Weighing antibody substitutions against a HicB-like antitoxin

The target is a bacterial HicB-like antitoxin of toxin-antitoxin system domain-containing protein.

Target sequence: MVEIQPIRVQVELEEDGRFLASVPDLPGVMAYGSNADEAIRKVKSIALQVLADMIESGDDVPAPLKVLFAA

Starting antibody Fv, numbered sequentially along each chain: VH: QVQLVQSGAEVKKPGSSVKVSCKASGGTFSDTFIHWVRQAPGQGLEWIGRIDPSDGWTTYNQKFKGRATITADKSTSTAYMELSSLRSEDTAVYYCARDYFASGGYPAYWGQGTLVTVSS VL: QIQLTQSPSSLSASVGDRVTITCSASSSVSVLYWYQQKPGKAPKAWIYYTSRLMSGVPSRFSGSGSGTDYTLTISSLQPEDFATYYCQQSKSRTVTFGGGTKVEIK

Co-folded model of the target and the binder:
């Protein structure tokens, strides 16, 4: 049985009132938003874009993405 | 295709101010940050700050805080950078750049640059 | 704020040479970005997230590193690679650039 581990998103409220979303499994993938929902949406989009680039170049990707496709 | 077109070159006297414009096309203006970066002749790149056009939130390099003012006009898809109390060392090419991922940390799509010359 | 030190400040190399440029951060960063700039032109985004090539960047370019030490490598230098290369980081909530490395073709 293959168990999918979700790609985690973290959200922090910064000192200046901005929300910072980040993806720990993809270092440096982060986004600011005026609220948590905006930051989360942005960082998810960036994460998917980075993962697509990783697939295209043949790099190893997190397990959730590997099990999304069957060949 | 993201395009940033900047206002033309300026010659300014010491003590005056300059306001450079940066008009965006080929994407939603409010969905990312606009950065301002300058480059003095023969020198490297120096980040001035950025703005989120959606609500006007700005972050500045501390070196320029108090002298630089970054603004945005959503109705014209134009960002502005104003630098006051100009001195000769402010002579540089001033670039605007659109953040690639809306992250606030990656100026990726650059305008053509605006030369600002400060001389007496 | 985090300082980026590039080395060397300039170099000359022949077509076909392997070229390595380093960028050292004053404290640990998560990722690094690289830009290429040709004389009289705006910088171009070149490598993002340390090792990811922007669209259109030739595969002879690569980026690597972690923590404080990062590299850009050109596996076989071509005449069109004559340019200045800048590293950049944004971990400290401000964007900082390295001083640049000018690559000249002999």
């Amino acid at each position: 049985m293959v168990e999918i581990q979700p790609i985690r998103v973290q959200v922090e409220l910064e000192e200046d009132g901005r929300f910072l979303a980040s993806v720990p499994d993809l270092p440096g993938v982060m986004a600011y938003g005026s609220n948590a929902d905006e930051a989360i949406r942005k960082v998810k989009s960036i994460a998917l874009q980075v993962l697509a680039d990783m697939i295209e170049s043949g790099d190893d990707v997190p397990a959730p993405l590997k099990v999304l496709f069957a060949a | 295709q993201v395009q940033l077109v900047q206002s033309g070159a300026e010659v300014k006297k010491p003590g005056s101010s300059v306001k450079v414009s940066c008009k965006a096309s080929g994407g939603t203006f409010s969905d990312t940050f606009i950065h301002w970066v300058r480059q003095a002749p023969g020198q490297g790149l120096e980040w001035i700050g950025r703005i989120d056009p959606s609500d006007g939130w700005t972050t500045y390099n501390q070196k320029f805080k108090g002298r630089a003012t970054i603004t945005a006009d959503k109705s014209t898809s134009t960002a502005y950078m104003e630098l006051s109390s100009l001195r000769s060392e402010d002579t540089a090419v001033y670039y605007c750049a659109r953040d690639y991922f809306a992250s606030g940390g990656y100026p990726a799509y650059w305008g053509q640059g605006t030369l600002v010359t400060v001389s007496s | 704020q985090i300082q980026l030190t590039q080395s060397p400040s300039s170099l000359s190399a022949s077509v076909g040479d392997r070229v390595t440029i380093t960028c050292s951060a004053s404290s640990s960063v998560s990722v690094l970005y690289w830009y290429q700039q040709k004389p009289g032109k705006a910088p171009k985004a070149w490598i993002y997230y340390t090792s990811r090539l922007m669209s259109g960047v030739p595969s002879r370019f690569s980026g690597s590193g972690s923590g404080t030490d990062y590299t850009l490598t050109i596996s076989s230098l071509q005449p069109e690679d004559f340019a200045t290369y800048y590293c950049q980081q944004s971990k400290s909530r401000t964007v900082t650039f390295g001083g640049g490395t000018k690559v000249e073709i002999k």

All structures and effects on binding here are computed rather than measured, each outcome reflecting how a model judges the interface it predicts.

Should you prioritize heavy-chain Trp57Tyr with light-chain Leu32Val when choosing which binders to make? Prediction: no, binding falls. In the starting design, Trp57 of CDR-H2 lies against target Arg18 and Tyr32, while Leu32 of CDR-L1 has no consistent target contact. The variant cannot be placed reliably on the target, and this pair alone cannot tell us which substitution is responsible.

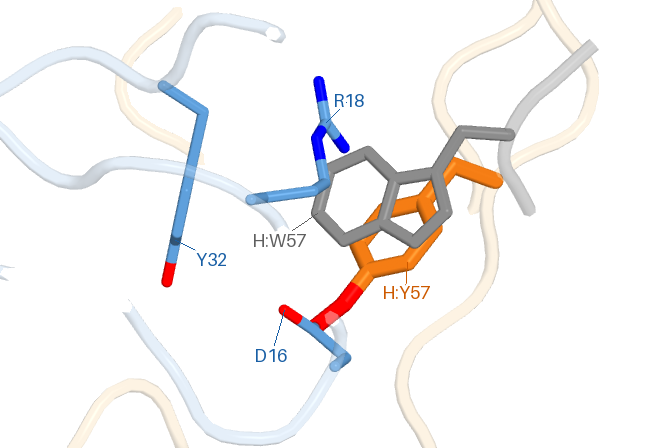
Heavy-chain Trp57Tyr, with the old side chain in gray, the new one in orange, and target Asp16, Arg18 and Tyr32 in blue. Dashes in these pictures mark polar contacts in a single prediction; the text follows the consensus of the predictions, so the two can differ.

Does the light-chain Arg93Tyr variant bind more tightly than the running best, still the starting design? Prediction: no, less tightly. This CDR-L3 arginine forms salt bridges with target Glu14 and Asp16 and a hydrogen bond to target Tyr32. With tyrosine, no dependable pose emerges, probably because a neutral ring cannot supply the charge that suits this acidic patch.

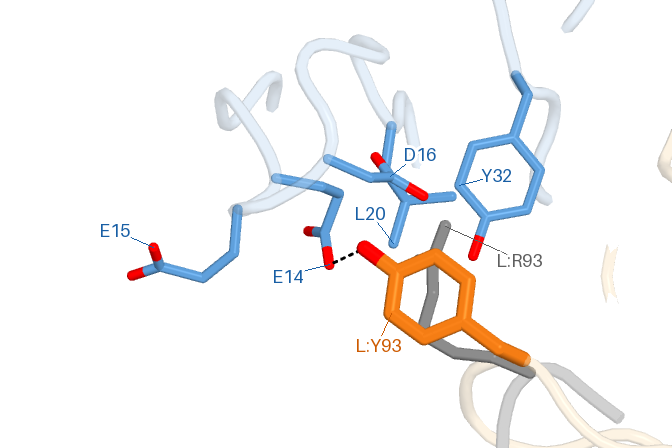
Light-chain Arg93Tyr beside target Glu14, Asp16 and Tyr32.

Does heavy-chain Trp57Tyr on its own weaken binding? Prediction: yes, it does. Even with light-chain Leu32 intact, the binder's placement becomes uncertain. Tryptophan's larger ring system plausibly covers target Arg18 and Tyr32 better than tyrosine can.

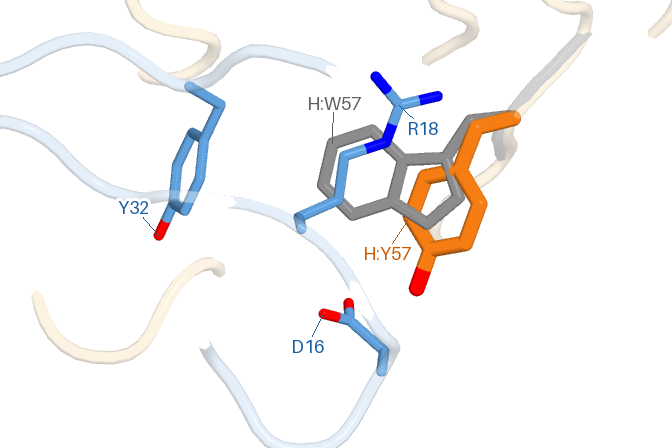
Heavy-chain Trp57Tyr laid onto the earlier design's pose, with target Asp16, Arg18 and Tyr32.

What happens to affinity when light-chain Tyr49Lys is introduced? Prediction: affinity falls. Tyr49 in CDR-L2 rests on target Gly28, Val29 and Val50, and the lysine variant has no convincing pose. The likely problem is trading a flat ring for a flexible, charged chain on a largely nonpolar surface.

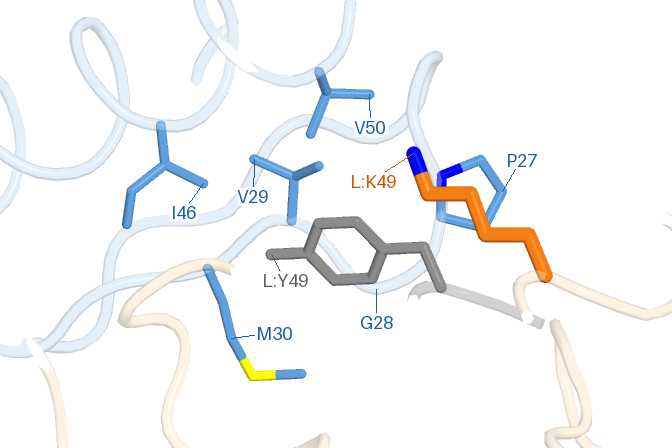
Light-chain Tyr49Lys near target Gly28, Val29 and Val50.

Does heavy-chain Phe101His reduce affinity for the target? Prediction: yes, it reduces it. Phe101 in CDR-H3 sits against Ile46 and Val50 on a target helix. Histidine leaves the docking unresolved, suggesting that its smaller, more polar ring is a poor partner for these hydrophobic side chains.

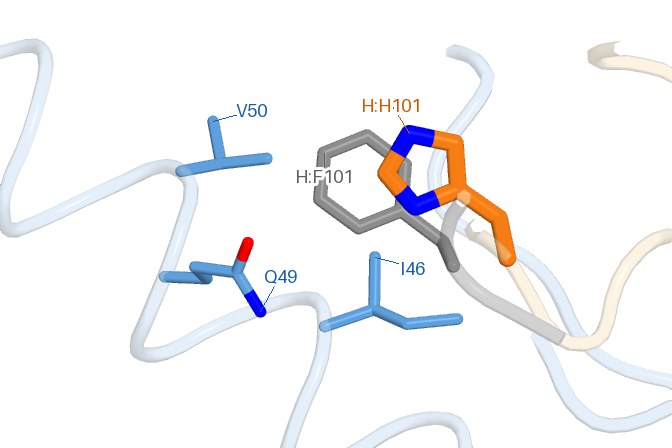
Heavy-chain Phe101His laid onto the earlier design's pose, with target Ile46, Gln49 and Val50.

Should you prioritize light-chain Ser30Glu? Prediction: yes, binding rises, and this variant becomes the running best. Serine at this CDR-L1 position only grazes target Pro27 and Gly28, and glutamate does the same. Elsewhere, light-chain Arg93 loses its hydrogen bond to target Tyr32. These contacts do not explain the gain.

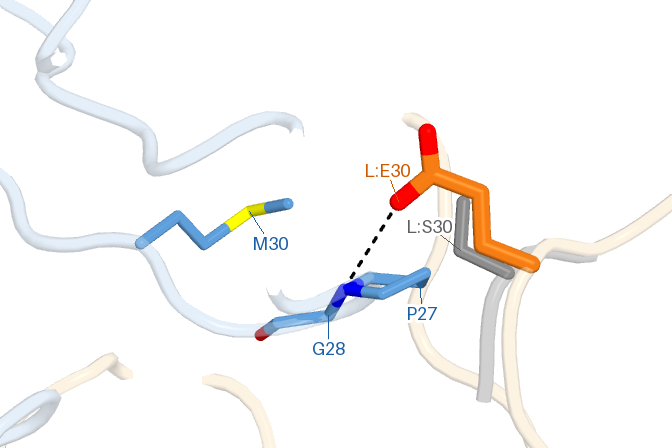
Light-chain Ser30Glu beside target Pro27, Gly28 and Met30.

Does the heavy-chain Ser103Thr variant bind more tightly than the running best? Prediction: no, far less tightly. Ser103 in CDR-H3 nestles against target Met30, and with threonine the model cannot settle on a complex. Threonine keeps the hydroxyl and adds only a methyl group, so space here appears very tight.

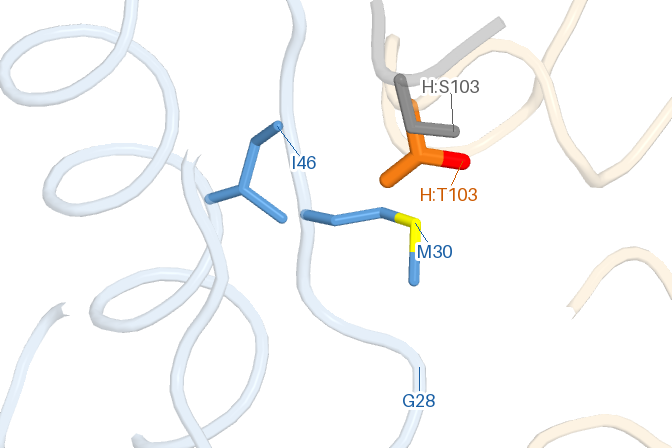
Heavy-chain Ser103Thr with target Gly28, Met30 and Ile46.

Does heavy-chain Asp55Phe weaken binding? Prediction: yes, greatly. Asp55 in CDR-H2 makes a salt bridge with target Arg18, and the variant yields no trustworthy pose. Phenylalanine removes the negative charge and adds hydrophobic bulk in a polar neighborhood, and either could contribute.

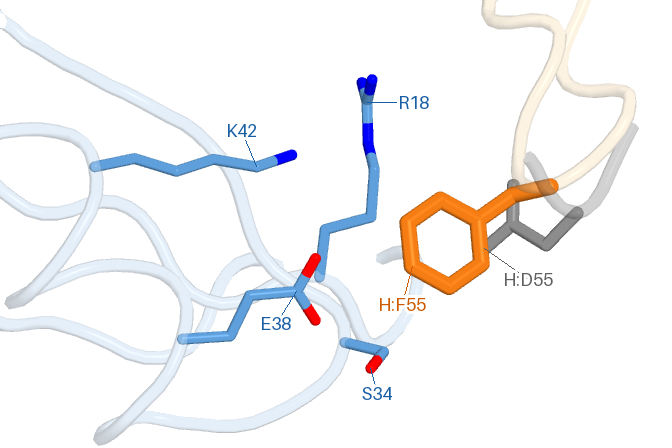
Heavy-chain Asp55Phe near target Arg18, Glu38 and Lys42.

What happens to affinity when heavy-chain Gly105Thr is introduced? Prediction: affinity rises sharply. Glycine at this CDR-H3 position makes no lasting contact with the target, whereas threonine reaches target Met30. It probably fills unused space beside the methionine, and it may also stiffen the loop. The substitution joins light-chain Ser30Glu in the running best.

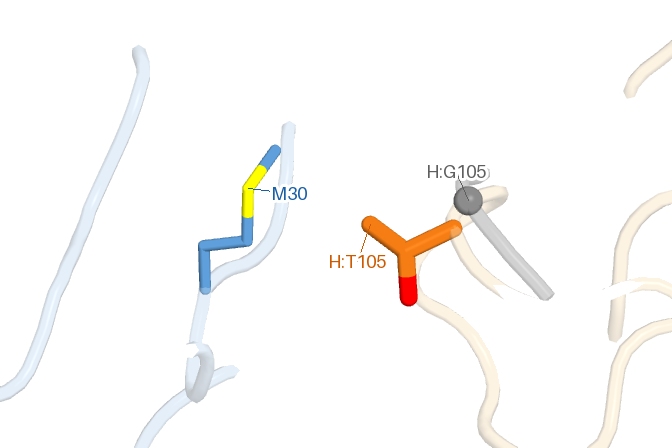
Heavy-chain Gly105Thr beside target Met30.

Does light-chain Val31Phe reduce affinity? Prediction: yes, by a large margin. In the running best, this CDR-L1 valine fits against target Pro27 and Gly28. Phenylalanine leaves the binder without a reliable placement, perhaps because the target loop comes too close to admit a ring.

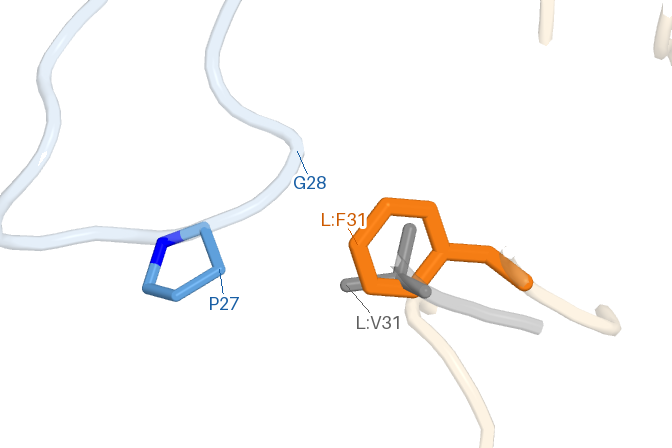
Light-chain Val31Phe facing target Pro27 and Gly28.

Should heavy-chain Ser103Met be a priority? Prediction: no, binding falls steeply. Serine's contact with target Met30 gives way to an uncertain complex. Methionine is unbranched and flexible, yet it fares poorly just as threonine does, which points to size more than branching alone.

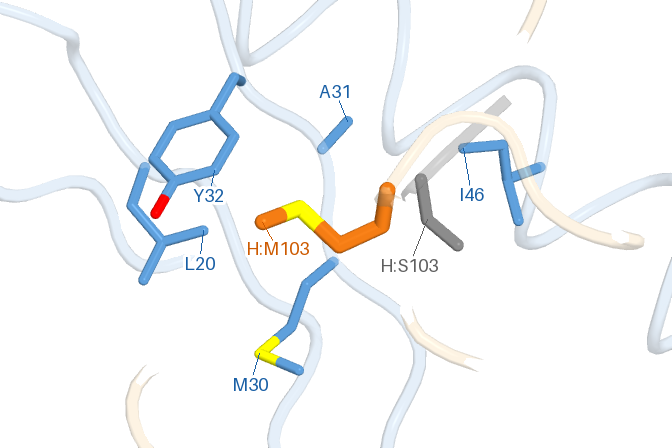
Heavy-chain Ser103Met among target Leu20, Met30, Tyr32 and Ile46.

Does the variant with heavy-chain Asp52Asn and Ser103Met bind more tightly than the running best? Prediction: no, much less tightly. Beforehand, Asp52 in CDR-H2 only brushes target Lys42 and Ser103 meets target Met30; afterward, no pose is dependable. Ser103Met is enough for a large predicted loss, so we learn only that Asp52Asn does not rescue it.

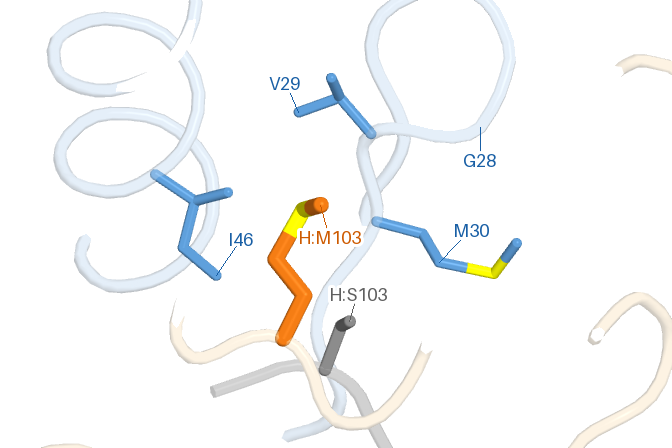
Heavy-chain Ser103Met in the paired variant, with target Gly28, Val29, Met30 and Ile46.

Does heavy-chain Ser103Val weaken binding? Prediction: yes, severely. Once more, replacing the serine beside target Met30 leaves the complex poorly defined. Threonine, methionine and valine differ in shape and polarity, but all are larger than serine, making crowding the simplest inference.

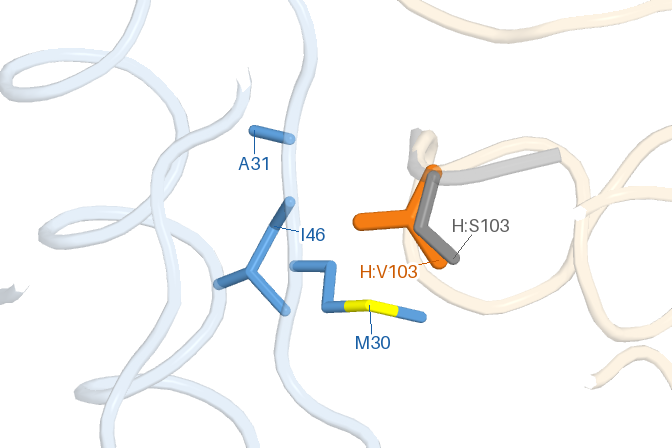
Heavy-chain Ser103Val with target Met30, Ala31 and Ile46.

What happens to affinity with light-chain Tyr48Trp? Prediction: affinity falls. In the running best this framework tyrosine only skims target Asp53, while tryptophan presses against both Val50 and Asp53. Heavy-chain Trp57 also gains a hydrogen bond to target Asp16, and heavy-chain Asp52 gains a salt bridge with target Arg18 but comes near the similarly charged target Glu38.

Meanwhile, heavy-chain Phe101 loses contact with target Val50, light-chain Val31 with target Pro27, and light-chain Tyr49 with target Gly28. The larger ring seems to shift the whole interface, costing more than its new contacts repay.

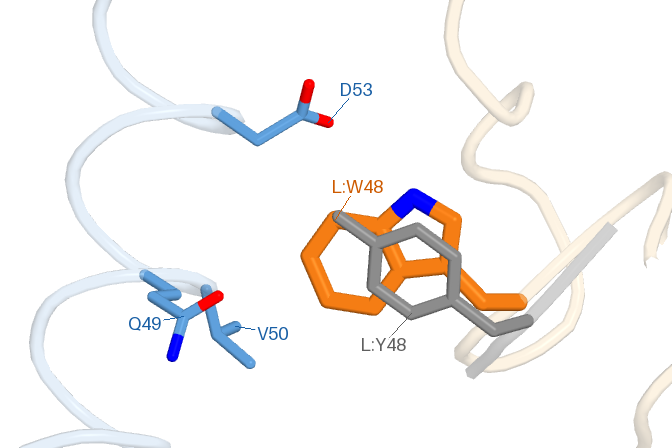
Light-chain Tyr48Trp, with the old binder laid onto the new pose, near target Gln49, Val50 and Asp53.

Does light-chain Val31Ile reduce affinity? Prediction: yes, greatly. Valine lies against target Pro27 and Gly28, but with isoleucine, just one carbon larger, the model finds no convincing fit. Together with the phenylalanine variant, this suggests that valine already fills the available room.

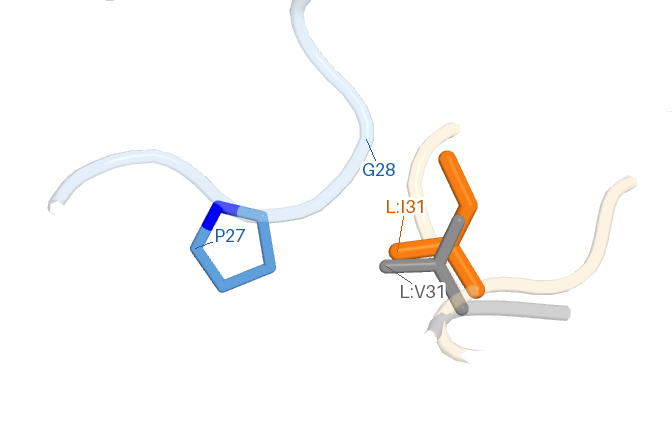
Light-chain Val31Ile facing target Pro27 and Gly28.

Should you prioritize heavy-chain Phe101Tyr with light-chain Ser90Tyr? Prediction: yes, binding rises, and both enter the running best. Tyr101 keeps the ring contacts with target Ile46 and Val50, adds one with Gln49, and hydrogen-bonds to Asp53. In CDR-L3, where Ser90 has no consistent contact, Tyr90 lies against target Met30 and hydrogen-bonds to target Tyr32.

Nearby, heavy-chain Ser103 gains a hydrogen bond to the backbone of target Met30, while light-chain Arg93 no longer rests on target Tyr32. Each tyrosine plausibly helps by combining ring packing with a polar bond, but neither is tried alone, so the credit belongs to the pair.

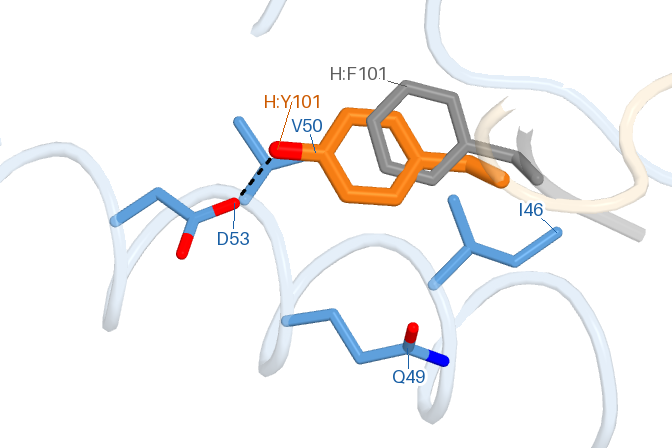
Heavy-chain Phe101Tyr with target Ile46, Gln49, Val50 and Asp53.

Does the variant with heavy-chain Trp57Tyr and Tyr101Phe bind more tightly than the running best? Prediction: no, less tightly. Tyr57 keeps tryptophan's contacts with target Arg18 and Tyr32 and adds packing and a hydrogen bond to target Asp16. Phe101 stays against target Ile46, Gln49 and Val50 but loses the hydrogen bond to Asp53. Light-chain Tyr48 now bonds to that aspartate, and heavy-chain Phe33 gains contact with target Tyr32. The smaller ring at 57, the missing hydroxyl at 101, or both may be responsible; the contacts do not settle it.

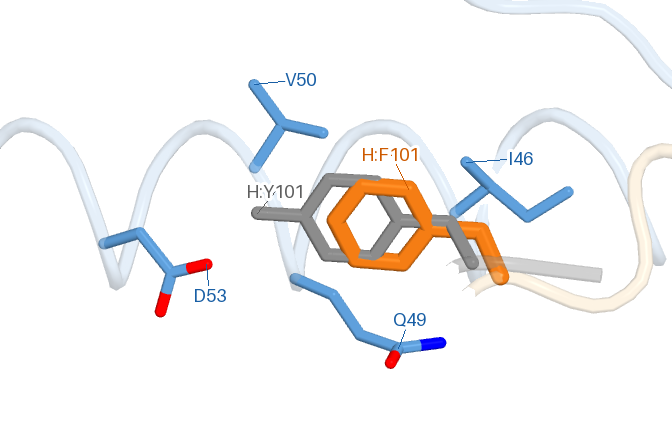
Heavy-chain Tyr101Phe with target Ile46, Gln49, Val50 and Asp53.

Does light-chain Arg52Met weaken binding? Prediction: yes, it does. This CDR-L2 arginine lies along target Met54, hydrogen-bonds to the backbone of target Asp53 and forms a salt bridge with target Asp59. Methionine touches Asp53 and Met54 but makes neither polar interaction. That loss probably outweighs the hydrogen bond that light-chain Tyr48 gains to target Asp53.

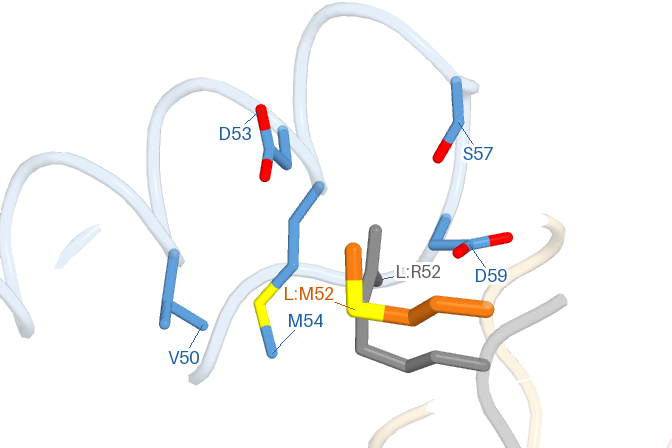
Light-chain Arg52Met near target Asp53, Met54, Ser57 and Asp59.

The best design overall carries heavy-chain Phe101Tyr and Gly105Thr with light-chain Ser30Glu and Ser90Tyr. It is predicted to bind far better than the starting design, and its interface is modelled with confidence.

Final sequence: VH: QVQLVQSGAEVKKPGSSVKVSCKASGGTFSDTFIHWVRQAPGQGLEWIGRIDPSDGWTTYNQKFKGRATITADKSTSTAYMELSSLRSEDTAVYYCARDYYASGTYPAYWGQGTLVTVSS VL: QIQLTQSPSSLSASVGDRVTITCSASSSVEVLYWYQQKPGKAPKAWIYYTSRLMSGVPSRFSGSGSGTDYTLTISSLQPEDFATYYCQQYKSRTVTFGGGTKVEIK

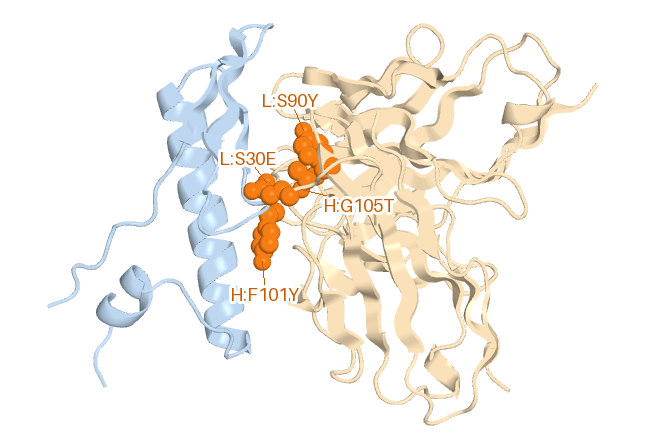
The whole final complex, with the target in pale blue, the binder in pale orange and the side chains that differ from the start as orange spheres.

What does this target want from a binder? The predictions favor aromatic rings on its hydrophobic surfaces: heavy-chain Tyr101 on target Ile46 and Val50, with a hydroxyl for Asp53, and light-chain Tyr49 on target Gly28, Val29 and Val50. Over target Arg18 and Tyr32, they prefer the broad ring of heavy-chain Trp57. Around target Met30, they favor small heavy-chain Ser103 and slightly larger Thr105, along with light-chain Tyr90, whose support comes jointly with heavy-chain Tyr101.

They also favor matching charges: heavy-chain Asp55 for target Arg18, light-chain Arg93 for target Glu14 and Asp16, and light-chain Arg52 for target Asp59. At target Pro27 and Gly28, they prefer compact light-chain Val31 next to Glu30, which in the final model rests on the proline and hydrogen-bonds to the glycine backbone.

The predictions argue against removing those salt bridges, putting histidine at heavy-chain 101 or lysine at light-chain 49, and enlarging light-chain Tyr48 to tryptophan. They are especially unfavorable to extra bulk at heavy-chain 103 and light-chain 31, where even one added carbon brings a large predicted loss.